A helical minibinder against a phage ssDNA binding protein

The chemical problem at this site was to cover a surface of β-strands on which exposed aromatic rings lay among lysines, aspartates and small hydroxyl side chains. A binder had to shield the rings from water without leaving their polar neighbours short of partners. The target was an ssDNA binding protein, or possibly one domain of it, from an unclassified Caudoviricetes phage. Every structure and effect on binding here was computed, not measured.

Target sequence: MAMPTITGQGMIFAGKDNEFAFGYGQSGKAWLKATIGVSASRKNDYGEYERTKEANIDVSAFGSLAEQIKESIEHKDIVNFTARLDGTDTFEKKDGTVNVKLTATLDSIGKVDPRD

Starting minibinder, 76 residues: DEEDFEEEQRLYREFLAEFTQNPEFRAMLKEFNNAVDRAQRGESDEAAEAAVERAYDRFIRRFDREFEKFKRRRRQ

A model of the two together, with the target as the first chain:
């Protein structure tokens, strides 16, 4: 039994200083970390779409995919993506609150053409 | 060449399904994620950066080895 695949569209967010966390290992293999925000919308009573649900997914990419993102995708771009869920993690803020986040490994991503 | 790229992308997706079931892999990835989170919280120093490098190198060596084995098994 495998962890589920997440496929969707969302906004990608970088980290510190609006830059993706990015580096290379000793082998030269790149890594990149980002967060993808996803949401659902419904029509309201005025016929307008409004956001009804939202979640954040912390994603990792490795190798040439990491380099592709670093070179061609920017903070706040809209992306289509597929990722394998790694699990959930907990994160305690300095004020003592505990956040839960999803973590996943990207297997594909592409910037959305605004015409669509 | 595009056929090779598409096949490798499919194999990677299938590999992730198999590899994410491995508790040891998930533990190494979590150590890497935690190290990066600490380095990014603005308390970064040389020790924090070294911890990221160590955790990633441990993880990616195992990851790459297993992926190459997976690809060979599936291409035979």
């Amino acid at each position: 039994m495998a962890m589920p695949t997440i496929t969707g569209q969302g906004m990608i967010f970088a980290g510190k200083d609006n830059e993706f966390a990015f580096g290379y290992g000793q082998s030269g293999k790149a890594w990149l970390k980002a967060t993808i925000g996803v949401s659902a919308s419904r029509k309201n009573d005025y016929g307008e779409y409004e956001r009804t649900k939202e979640a954040n997914i912390d994603v990792s990419a490795f190798g040439s995919l990491a380099e592709q993102i670093k070179e061609s995708i920017e903070h706040k771009d809209i992306v289509n993506f597929t990722a394998r869920l790694d699990g959930t993690d907990t994160f305690e803020k300095k004020d003592g609150t505990v956040n839960v986040k999803l973590t996943a490994t990207l297997d594909s991503i592409g910037k959305v053409d605004p015409r669509d | 060449d595009e056929e090779d790229f598409e096949e490798e992308q499919r194999l990677y997706r299938e590999f992730l399904a198999e590899f994410t079931q491995n508790p040891e892999f998930r533990a190494m990835l979590k150590e890497f994620n935690n190290a990066v989170d600490r380095a990014q919280r603005g308390e970064s120093d040389e020790a924090a950066e070294a911890a990221v490098e160590r955790a990633y190198d441990r993880f990616i060596r195992r990851f790459d080895r297993e992926f190459e084995k997976f690809k060979r098994r599936r291409r035979q």

The binder laid three helices on the site. Helix 1 ran past the target's N-terminus, Arg84 and Asp107; helix 2 crossed its Trp31, Lys33, Asp86 and Asp89; and helix 3 covered its Lys29, Trp31 and Phe62. Each round made one mutation in the incumbent, the best design up to that point.

The first round, Ile60→Leu in helix 3, ranked far worse than the starting design. The isoleucine had rested against the target's Lys29 and Phe62, whereas the leucine variant could not be placed on the target with confidence. The two side chains are alike in size and hydrophobicity, so the position of the branch probably mattered.

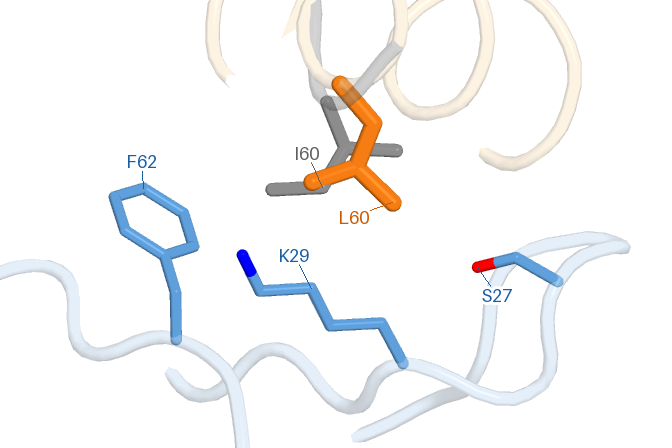
Ile60→Leu beside target Ser27, Lys29 and Phe62, with the old side chain in gray, the new one in orange and target residues in blue. Dashes in these pictures mark polar contacts in a single prediction; the description keeps to bonds found in a majority of the models.

Phe63→Met, a turn further along that helix, was predicted to weaken binding greatly. The original ring only grazed the target's Phe62, yet with methionine no reliable binding mode emerged. So light a contact hardly explains the loss, and the ring may instead have helped to hold the binder's own helices together.

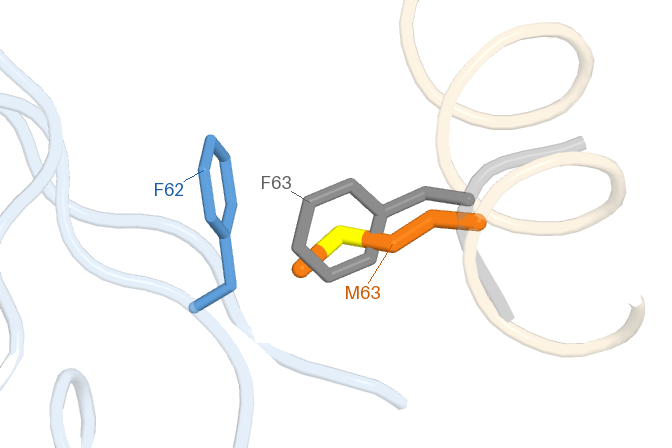
Phe63→Met in the binder, shown with target Phe62.

Phe63→Leu also ranked far below the incumbent. Leucine is less flexible than methionine and suits a helix well, but the glancing contact with target Phe62 again gave way to an uncertain complex. Hydrophobic character alone was apparently not enough here.

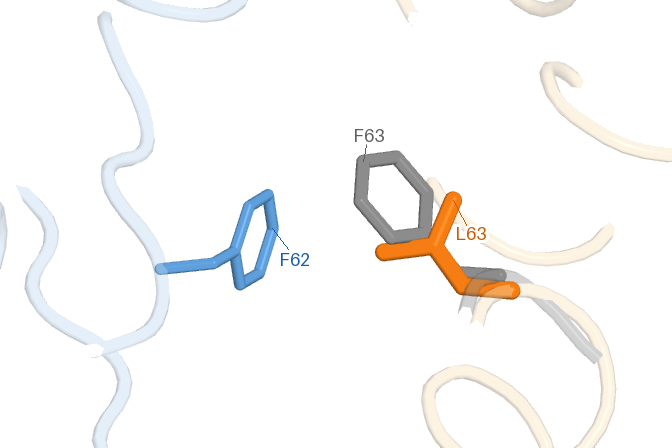
Phe63→Leu next to the target's Phe62.

In helix 1, Gln21→Leu left predicted binding essentially unchanged, and the incumbent stayed. The glutamine had touched the target's Met1 and Ala2 and hydrogen-bonded to the Met1 backbone, while leucine kept only the contact with Ala2. A hydrogen bond to a chain end, where water competes readily, was probably worth little.

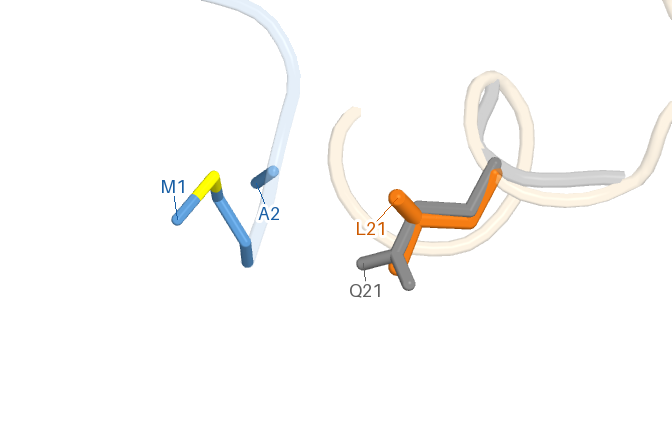
Gln21→Leu with Met1 and Ala2 of the target.

The next round, Asn33→Glu in helix 2, was expected to reduce affinity sharply. The asparagine had hydrogen-bonded to the target's Lys33, and although glutamate might have paired with that lysine, the variant had no dependable placement. The target's Asp89 was also in the neighbourhood, so a longer, negatively charged side chain may have met repulsion as well as a poorer fit.

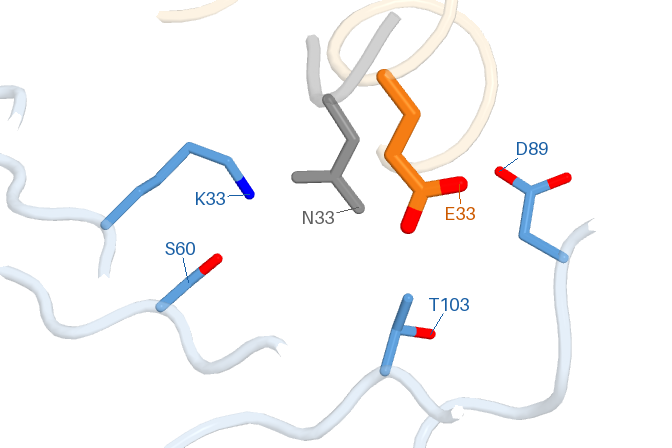
Asn33→Glu, with the variant superimposed on the earlier design's pose, among target Lys33, Ser60, Asp89 and Thr103.

At the same position, Asn33→Trp ranked worse than the incumbent. The indole lay against the target's Lys33, Asp58, Val59 and Thr103 and hydrogen-bonded to its Ser60, but the hydrogen bond to Lys33 was gone. Covering charged groups with a bulky ring plausibly cost more than the added contact returned. Together with the glutamate result, this suggested a preference for a small, neutral, polar residue.

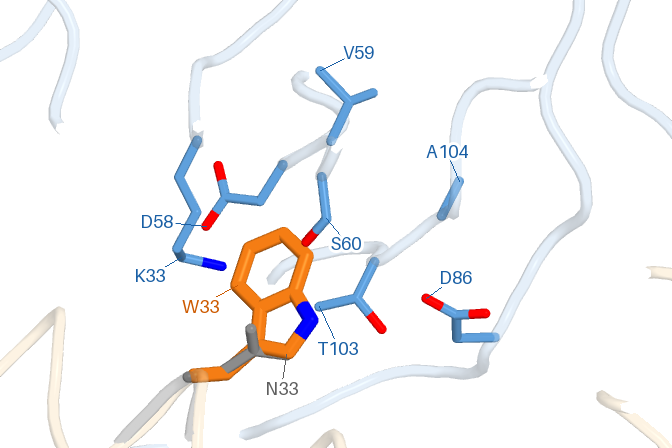
Asn33→Trp amid target Lys33, Asp58, Val59, Ser60, Asp86, Thr103 and Ala104.

Back in helix 3, Phe63→Ile was predicted to weaken binding severely. Once more, replacing the ring that brushed target Phe62 left the arrangement of the complex in doubt. Unbranched, γ-branched and β-branched replacements had now fared alike, which pointed to a need for the size or flatness of phenylalanine.

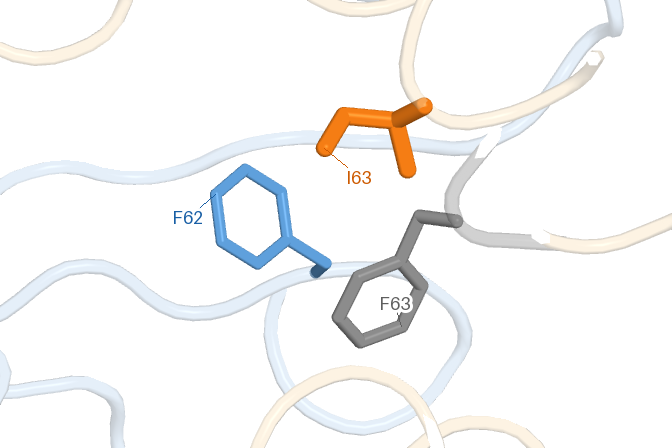
Phe63→Ile, drawn with Phe62 of the target.

Ala17→Asp in helix 1 ranked much worse. The alanine had scarcely reached the target's Ala2 and Arg84; aspartate pressed against both and formed a salt bridge with the arginine, while the binder's Thr20 gained contact with target Met3. These contacts do not explain the result. The cost of stripping water from a carboxylate, or aspartate's poor helix propensity, may have outweighed them.

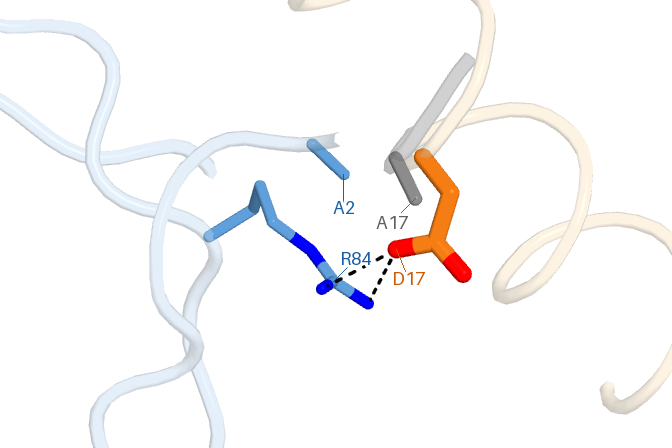
Ala17→Asp alongside target Ala2 and Arg84.

With Leu16→Lys, affinity was expected to fall steeply. The leucine had sat against the target's Arg84 and Thr105, and the lysine variant found no convincing position on the site. A positive charge beside that arginine would be unwelcome, and the loss of a branched hydrophobic shape probably added to the cost.

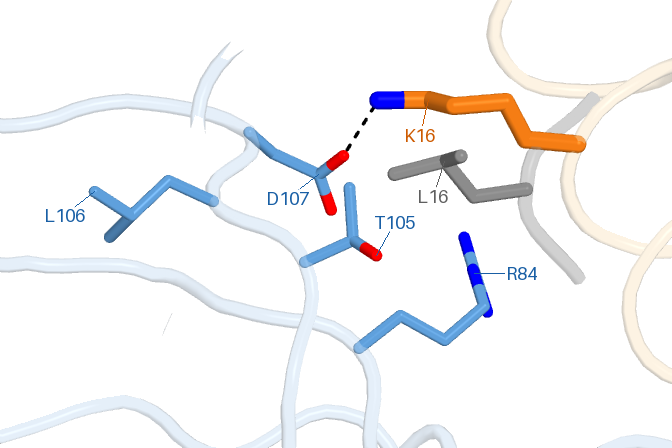
Leu16→Lys near target Arg84, Thr105, Leu106 and Asp107.

Leu29→Lys in helix 2 was predicted to strengthen binding, and this variant became the incumbent. The leucine had leaned on the target's Asp86 with nothing to offer its charge. Lysine kept that contact and added a salt bridge, hydrogen-bonded to the target's Ser60 and Thr105, and lay against its Phe62. Elsewhere, the binder's Arg26 gained a hydrogen bond to the backbone of target Thr88, and binder Asn33 settled against target Lys33. Lysine seemed to suit both sides of this patch, offering methylenes to the ring and an amino group to the surrounding oxygens.

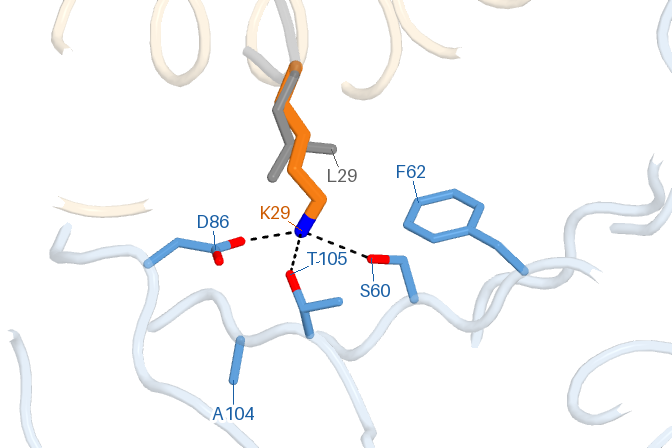
Leu29→Lys in the binder, with target Ser60, Phe62, Asp86, Ala104 and Thr105.

Ala17→Asp, repeated on the new incumbent, again ranked far worse. As before, alanine's faint contacts with target Ala2 and Arg84 became firmer, with a salt bridge to the arginine. The binder's Lys30 also paired with target Asp89, but the recently gained contacts of binder Arg26 and Asn33 disappeared. A similar penalty in both backgrounds suggested that the trouble lay with the aspartate itself.

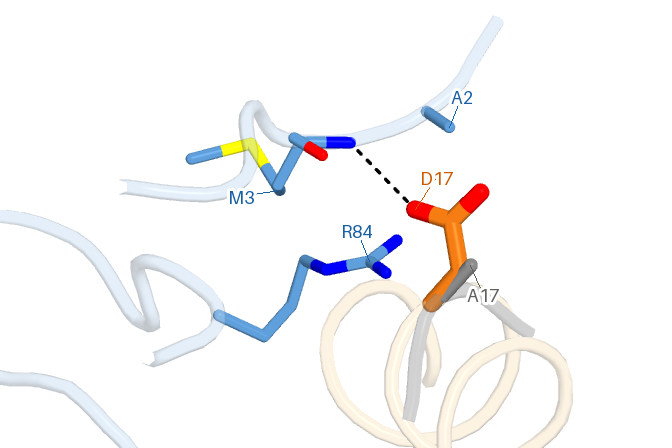
Ala17→Asp with the target's Ala2, Met3 and Arg84.

Ile60→Val was expected to reduce affinity substantially. Valine kept the β-branch and the contact with the target's Lys29, but, being a carbon shorter, no longer reached its Phe62. Read alongside the leucine variant, this implied that the position needed both the reach and the shape of isoleucine.

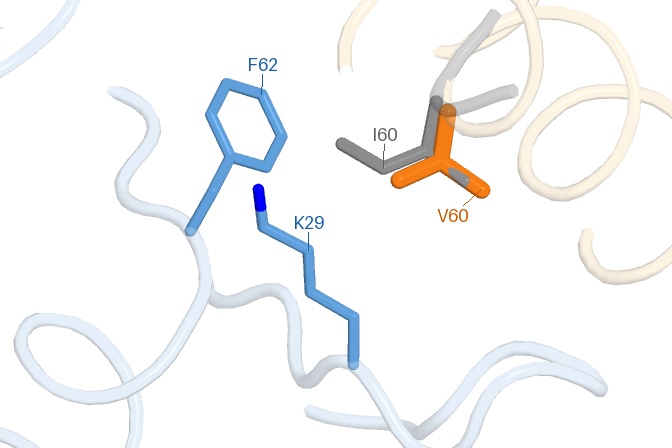
Ile60→Val beside Lys29 and Phe62 of the target.

The following round, Asp57→Thr in helix 3, ranked worse. Like aspartate, threonine touched the target's Gln26 and hydrogen-bonded to its backbone. Further off, binder Phe63 closed on target Phe62, and binder Arg26 lost its bond to target Thr88. The unchanged local contacts gave no clear reason for the decline.

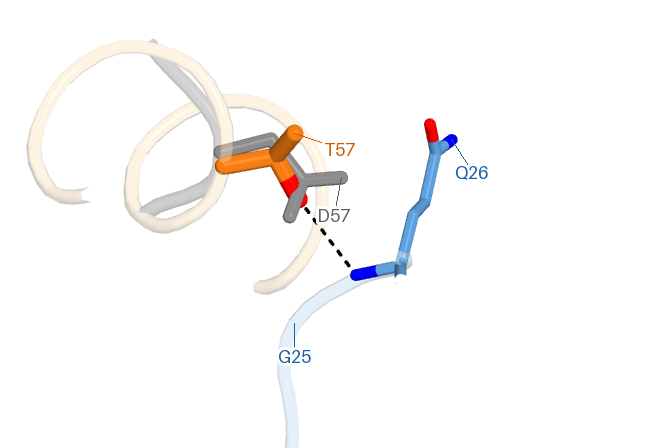
Asp57→Thr with target Gly25 and Gln26.

The binder mutation Lys29→Ile was predicted to weaken binding. Isoleucine still met the target's Phe62 but gave up the salt bridge to Asp86 and the hydrogen bonds to Ser60 and Thr105. Binder Asp57 picked up a contact with target Gly25, while the Arg26 hydrogen bond was again lost. As with the original leucine, a plain hydrocarbon presumably left the polar side of this patch unsatisfied.

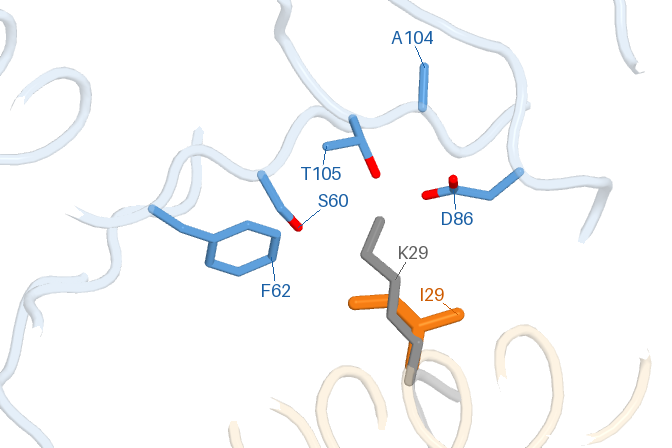
Binder Lys29→Ile among target Ser60, Phe62, Asp86, Ala104 and Thr105.

Leu16→Met ranked far behind the incumbent. Methionine held on to the target's Thr105 but not its Arg84. The binder's Arg13 and Thr20 also lost their packing against target Asp107 and Arg84, respectively, and its Arg26 let go of target Thr88. Since neither unbranched replacement had served, charged or neutral, leucine's shape appeared to help seat helix 1.

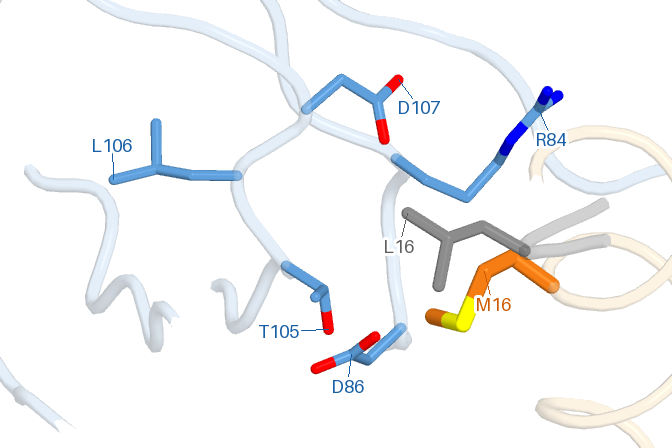
Leu16→Met with target Arg84, Asp86, Thr105, Leu106 and Asp107.

For Lys29→His in the binder, a large reduction in affinity was expected. Histidine retained the hydrogen bond to target Ser60 and the contact with Phe62, but lost Asp86 and Thr105. Binder Phe63 moved against target Phe62, and the Arg26 hydrogen bond dropped out. Shorter and mostly uncharged, histidine probably could not stand in for lysine opposite the aspartate, though the contacts did not show why it cost more than isoleucine.

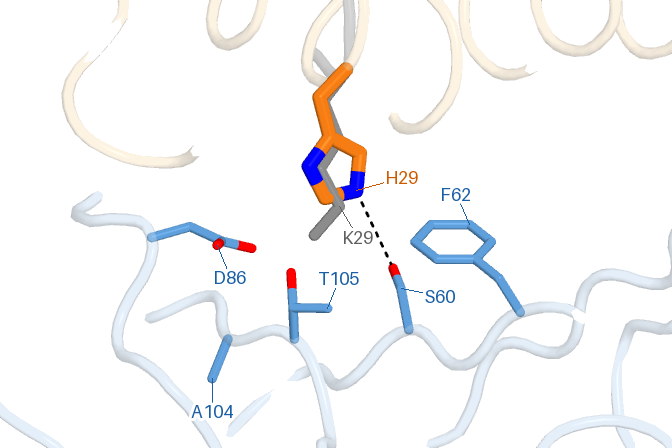
Binder Lys29→His, shown with target Ser60, Phe62, Asp86, Ala104 and Thr105.

Asn34→Arg in helix 2 ranked better and was carried forward. The asparagine had made no persistent contact with the target, whereas arginine reached its Asp89 to form a salt bridge. That pairing apparently outweighed the approach of binder Asp37 to the like-charged target Asp58, and the loss of the hydrogen bonds from binder Gln21 and Arg26 to the target backbone. It also suggested that the Arg26 bond, missing from several poorer variants, was not essential.

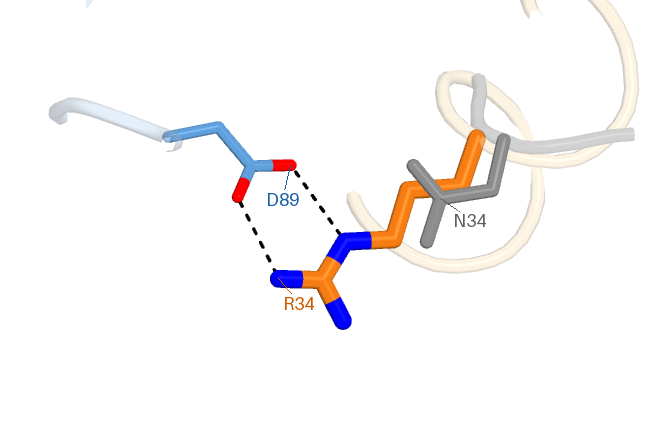
Asn34→Arg and the target's Asp89.

The best design overall carried Leu29→Lys and Asn34→Arg. It ranked far better than the start, and its interface was predicted with confidence.

Final sequence: DEEDFEEEQRLYREFLAEFTQNPEFRAMKKEFNRAVDRAQRGESDEAAEAAVERAYDRFIRRFDREFEKFKRRRRQ

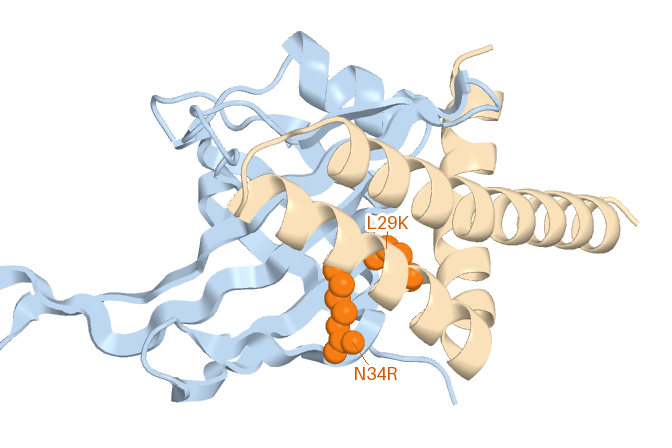
The whole final complex, with the target in pale blue, the binder in pale orange and the side chains from Leu29→Lys and Asn34→Arg as orange spheres.

For this target, the predictions favored long, positively charged side chains on helix 2 facing the aspartates: lysine at binder position 29, where it could meet target Asp86, Ser60, Thr105 and Phe62 together, and arginine at 34 for target Asp89. They preferred a small neutral amide at binder position 33 and were particular about hydrophobic shape, favoring leucine at 16 against target Arg84 and Thr105, and isoleucine at 60 and phenylalanine at 63 by target Phe62. The binder's Phe32, Val36, Val52 and Tyr56 covered target Trp31, although their importance was never tested, and position 21 accepted glutamine or leucine about equally.

The predictions disfavored acids at binder positions 17 and 33, a bulky ring at 33, threonine at 57, and even conservative substitutions at 16, 60 and 63. An extra salt bridge or a broader contact was not enough in itself. The modelled gains came from giving the target's acidic groups well-placed partners while leaving the closely fitted hydrophobic residues alone.